The target was a DUF1810 domain-containing protein, with this sequence: MVSTSDPFDLQRFVDAQDPVYDTVIAELRAGRKRTHWIWFIFPQLRGLGRSPTAQHYGIASREEAVAYLAHDVLGPRLRECTRLVLAIEGRSIGEAFGSPDDLKLRSSMTLFARCADDNADFLAVLDKFYGGEPDPATVSRL

The starting minibinder had this sequence: GERLKRQLREKFEEIIRVWARRYGETEEEVQETLGFFEEQLGINNRRALLRDFERSRRMARQEQAENPGAPAESRRLIRRIIEVLEEMIALLRQ

Nothing here was measured; every structure and every outcome is a computed prediction.

We began with E39R. In the starting design, our first template, E39 sat on the binder's second helix, lay against target T35 and H36, and hydrogen-bonded to both the backbone and the side chain of H36. The change was predicted to bind far worse. The candidate could not be placed reliably on the target. Arginine's side chain donates hydrogen bonds where glutamate's accepts them, so it probably could not keep the same hold on H36.

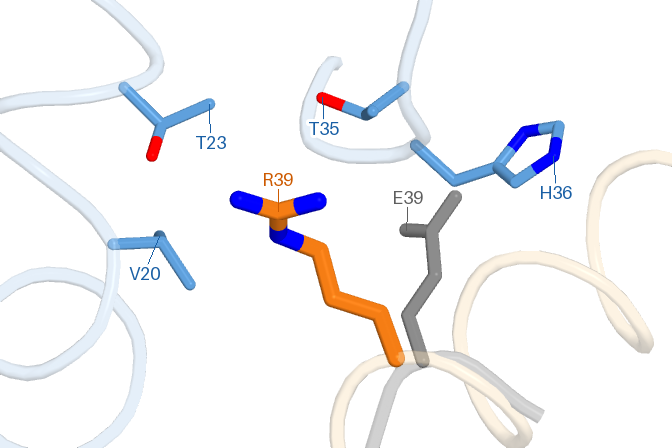
Binder change E39R near target T35 and H36, with the old side chain in gray, the new one in orange and target residues in blue. Dashes in these pictures mark polar contacts in a single prediction; the discussion ignores those that don't recur across predictions.

Next came E25Y/E32D. Binder E25, in the loop between the first two helices, touched target R50 and S51 and hydrogen-bonded to the S51 backbone. Binder E32, on helix 2, rested against target H36 and W39, near the like charge of D101. The pair gave a predicted loss, and its binding geometry was uncertain. The ring may have been too bulky or the aspartate too short.

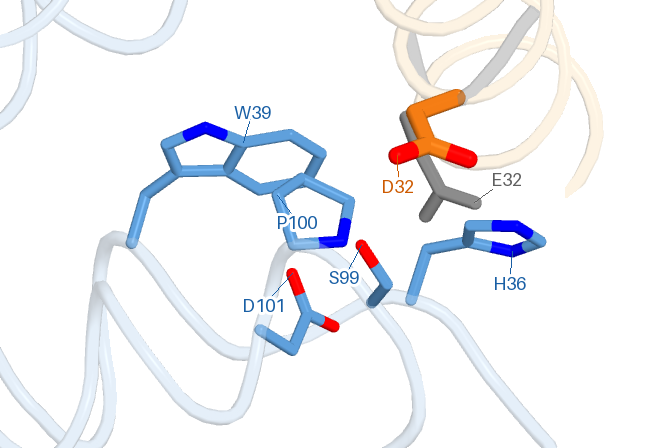
Binder change E32D, overlaid on the template's pose, near target H36, W39 and D101.

R51K/M59A took us to helix 3, where binder R51 formed salt bridges with target D9 and D15 and lay along Q11 and R12, while binder M59 touched target Q55. This candidate was expected to reduce affinity. There was no dependable structure to inspect. Lysine may span two acids less easily than arginine, and alanine offers less surface than methionine, but the two effects could not be separated.

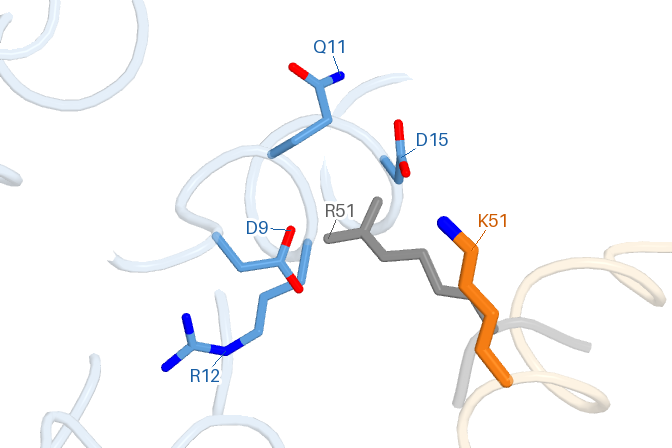
Binder change R51K among target D9, Q11, R12 and D15.

E28R/R47H altered two polar contacts: a hydrogen bond from binder E28, on helix 2, to target S99, and a salt bridge from binder R47, on helix 3, to target D15. Predicted binding was essentially unchanged, and the template stayed. The new arginine leaned on target P100, the histidine only grazed D15, and binder E32 gained a hydrogen bond to target H36. Either the old contacts mattered little or the new ones compensated.

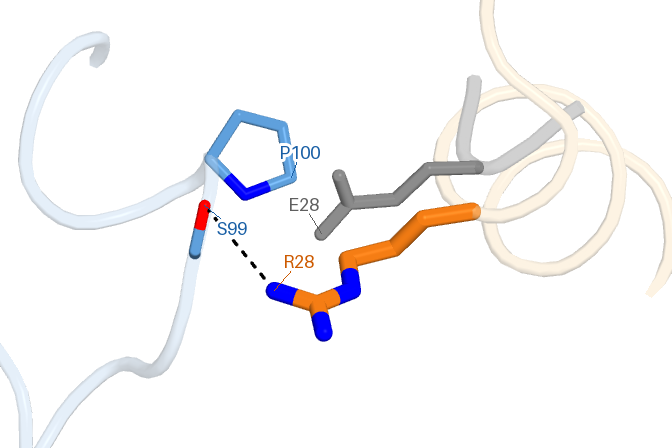
Binder change E28R beside target S99 and P100.

With R51W we returned to the binder arginine that bridged target D9 and D15, this time on its own. The candidate was predicted to bind worse, and its position on the target was unresolved. Tryptophan has no charge to offer those acids. Together with the earlier lysine candidate, this suggested a preference for arginine's broad, positively charged tip.

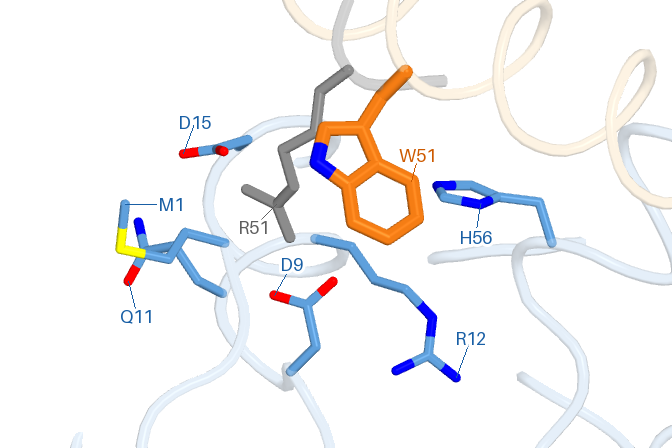
Binder change R51W with target D9, Q11, R12 and D15.

S56L changed a serine on binder helix 3 that had no lasting contact with the target. The result was a predicted gain, and this candidate became the template. The leucine packed against target P52. Nearby, binder R55 came to touch target D9, while binder R51 lost its salt bridge to D9 and its contact with target R12. The likely benefit was a nonpolar side chain long enough to cover the proline ring.

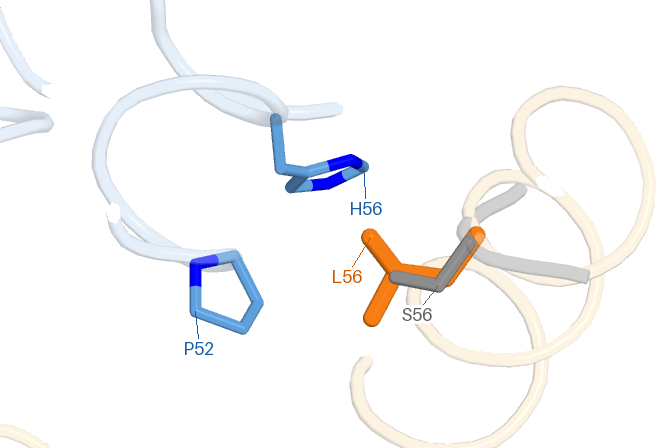
Binder change S56L near target P52 and H56.

Then came E29M/E39Q, both on helix 2. In this template, binder E29 touched and hydrogen-bonded to target S51 and formed a salt bridge with K104, while binder E39 still held target T35 and H36. The pair was predicted to destabilize the complex. Methionine found no steady partner. Glutamine kept its packing and backbone hydrogen bond with H36, but lost the side-chain bond and the T35 contact. Binder F36 newly reached target Y57, which apparently did not offset the losses at one or both sites.

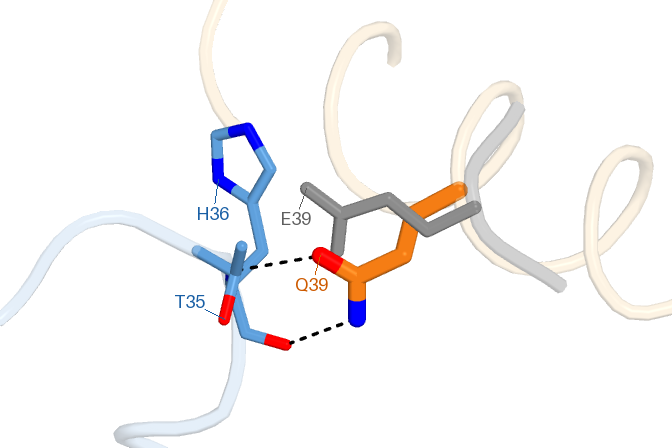
Binder change E39Q beside target T35 and H36.

F36Q replaced the phenylalanine on binder helix 2 that nestled against target W39, F40 and T53. A large predicted loss followed, with no trustworthy arrangement of the two proteins. A polar amide was presumably a poor substitute for a ring lying against two aromatic side chains.

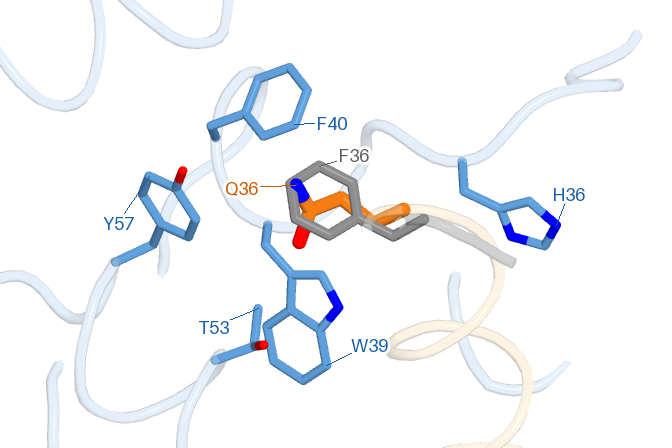
Binder change F36Q near target W39, F40 and T53.

On helix 1 we had W19K. Binder W19 hydrogen-bonded to the backbone of target R50 and covered P52. The change was expected to reduce affinity sharply, and no clear binding mode emerged. Tryptophan combines a flat nonpolar face with a rigidly placed hydrogen-bond donor, and flexible lysine probably could not supply both.

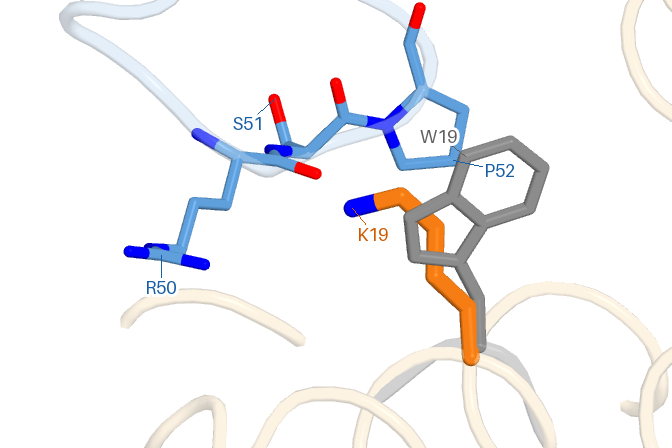
Binder change W19K, superimposed on the template's pose, with target R50, S51 and P52.

E25K/D52E involved the binder's loop glutamate, still against target R50 and S51, and binder D52 on helix 3, which hydrogen-bonded to target H56 and Y57. This candidate was predicted to bind much worse. Its contacts could not be assigned with confidence. Lysine may have been repelled by target R50, or the longer acid may have misaligned the hydrogen bonds.

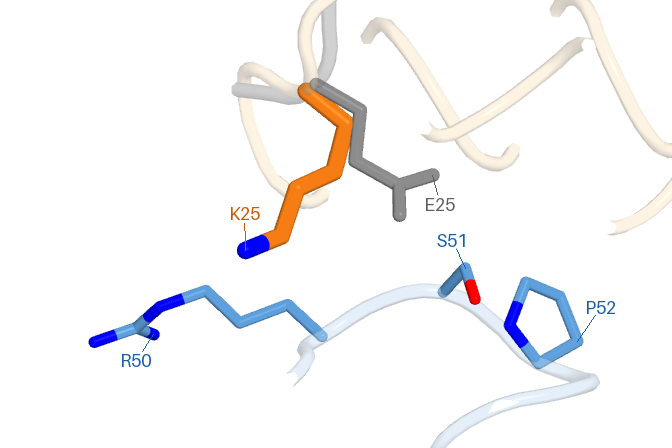
Binder change E25K, laid over the template's pose, near target R50, S51 and P52.

F36E put an acid in place of the binder ring that contacted target W39, F40 and T53. It was predicted to destabilize the complex severely. As with glutamine, no convincing complex formed in the model, which suggested that this aromatic patch needed a nonpolar partner. Burying a charge there would likely add a further cost.

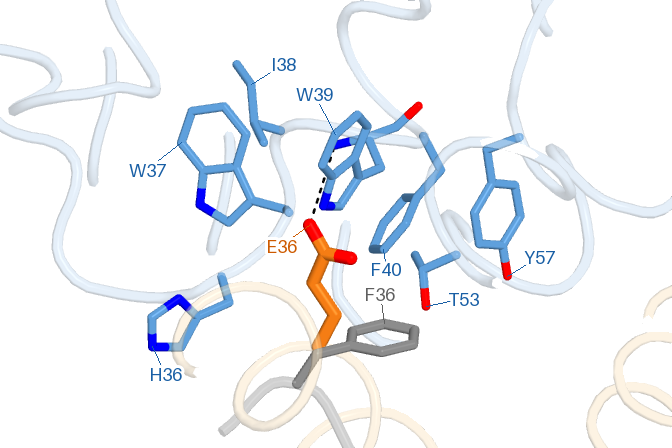
Binder change F36E among target W39, F40, T53 and Y57.

Next was E25L/E28Q. Binder E25 lay against target R50 and S51 and bonded to the S51 backbone, whereas binder E28 had no persistent contact in this template. The pair brought a large predicted gain and was carried forward. Leucine kept the packing without the hydrogen bond, and glutamine bonded to the backbone of target S99. Binder E32 gained a salt bridge to target K104, and binder T33 and F36 reached target P52 and Y57, respectively. Meanwhile, binder E32 left target H36 and binder R55 left target D9. Removing two negative charges may have let helix 2 seat better, though neither change could be credited alone.

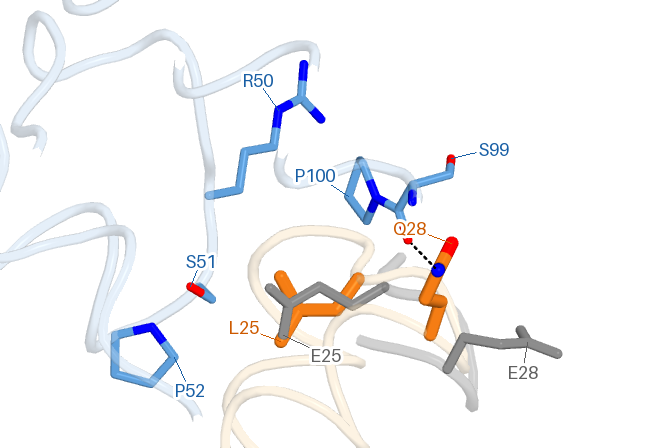
Binder changes E25L/E28Q with target R50, S51, S99 and P100.

R58V changed an arginine on binder helix 3 that only brushed target V2 and D9. The prediction was about level with the template, which was kept. Valine made no consistent contact, so this peripheral position probably had little to lose.

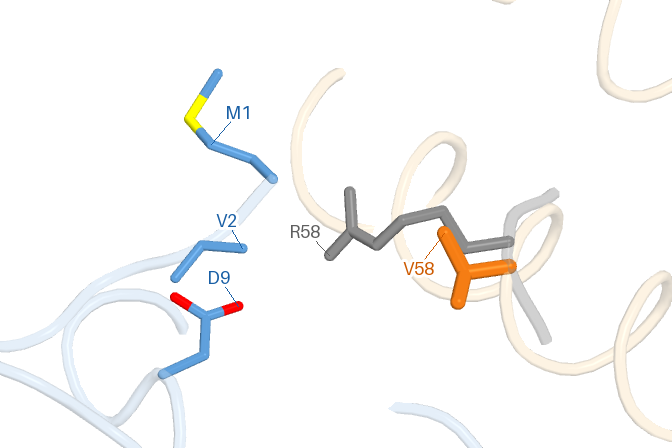
Binder change R58V near target M1, V2 and D9.

D52Y revisited the binder aspartate that touched and hydrogen-bonded to target H56 and Y57. It was expected to enhance affinity greatly, and the candidate became the template. Tyrosine packed against target P52, T53 and H56 and hydrogen-bonded to both the backbone and side chain of T53. The aspartate's bonds were gone, as were contacts from binder W19 to target Q55 and binder N45 to target P19. A ring with a polar tip seemed to fill this site as an acid could not.

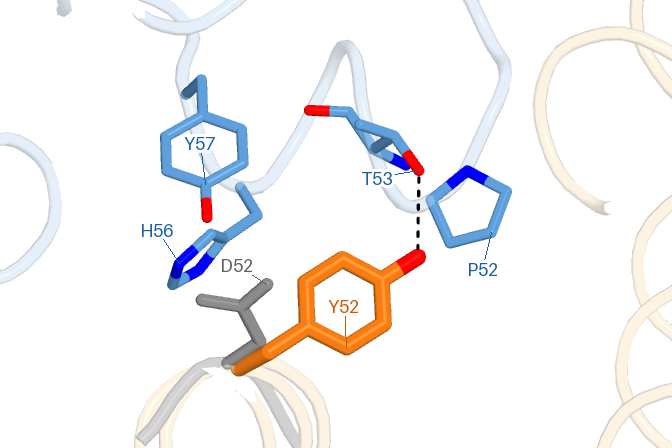
Binder change D52Y among target P52, T53, H56 and Y57.

With R58I we went back to the binder arginine, which now skimmed target M1, V2 and D9. Predicted binding hardly moved, and the change was not kept. Isoleucine did not settle against the target, although binder R55 gained a hydrogen bond to target H56. Like valine, it suggested that this position contributed little.

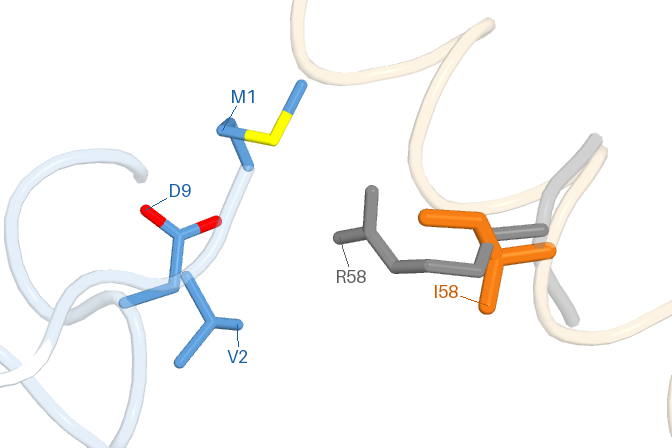
Binder change R58I beside target M1, V2 and D9.

In W19K/R55D, the binder tryptophan had lain on target S51 and P52 and bonded to the R50 backbone. Binder R55, on helix 3, had formed a salt bridge with target D9, touched R12 and H56, and bonded to the H56 backbone, close to the like charges of target R12 and R46. The predicted loss was large. The binder shifted, with lysine touching only P52 and aspartate touching and hydrogen-bonding to H56. Binder L25 lost target S51, and binder N45 lost its bond to the backbone of target D15. Given its earlier result, W19K might explain the loss, leaving the effect of R55D unknown.

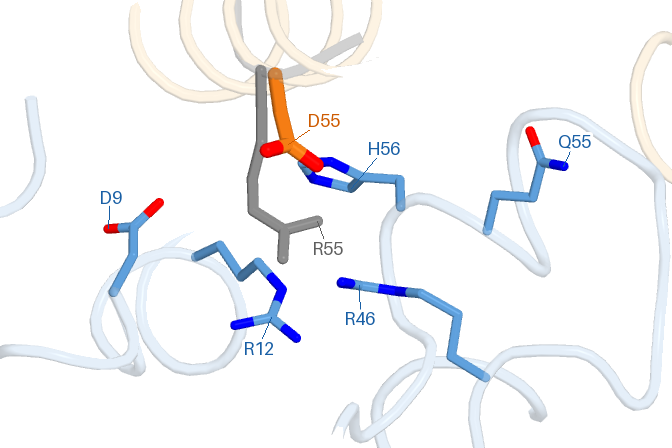
Binder change R55D with target D9, R12, R46 and H56.

The best design overall carried E25L/E28Q/D52Y/S56L. Its interface was modelled with confidence, and it was predicted to bind far better than the start. Its sequence was: GERLKRQLREKFEEIIRVWARRYGLTEQEVQETLGFFEEQLGINNRRALLRYFERLRRMARQEQAENPGAPAESRRLIRRIIEVLEEMIALLRQ

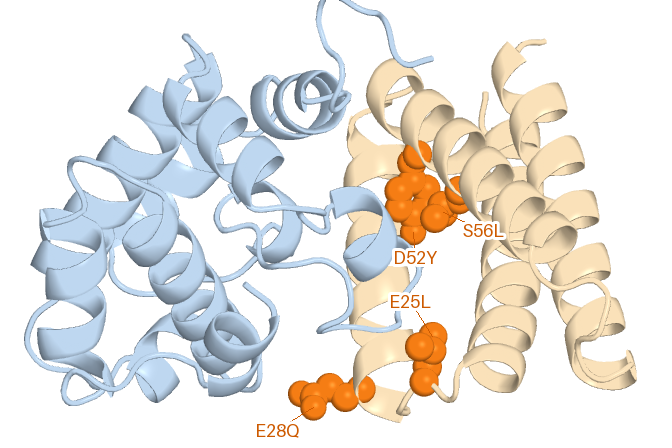
The whole final complex, with the target in pale blue, the binder in pale orange and the side chains that differ from the start as orange spheres.

So what did this target want from a binder? The predictions favored nonpolar and aromatic cover for the target stretch from R50 to T53. On the binder, that meant tryptophan at 19, tyrosine at 52 and leucine at 56, all against target P52, with the two aromatic residues adding hydrogen bonds. Leucine at 25 and glutamine at 28 were favored as a pair.

The predictions also favored keeping three binder residues: F36 against target W39 and F40, E39 hydrogen-bonded to target H36, and R51 facing target D9 and D15. Binder position 58 appeared tolerant, and the salt bridge from position 47 seemed dispensable.

They argued against polar or charged replacements at binder position 36, lysine at 19, a charge reversal at 39 and tryptophan at 51. Added hydrophobic bulk was predicted to help where it reached the surface around target P52, and it brought no predicted benefit at the rim near target D9.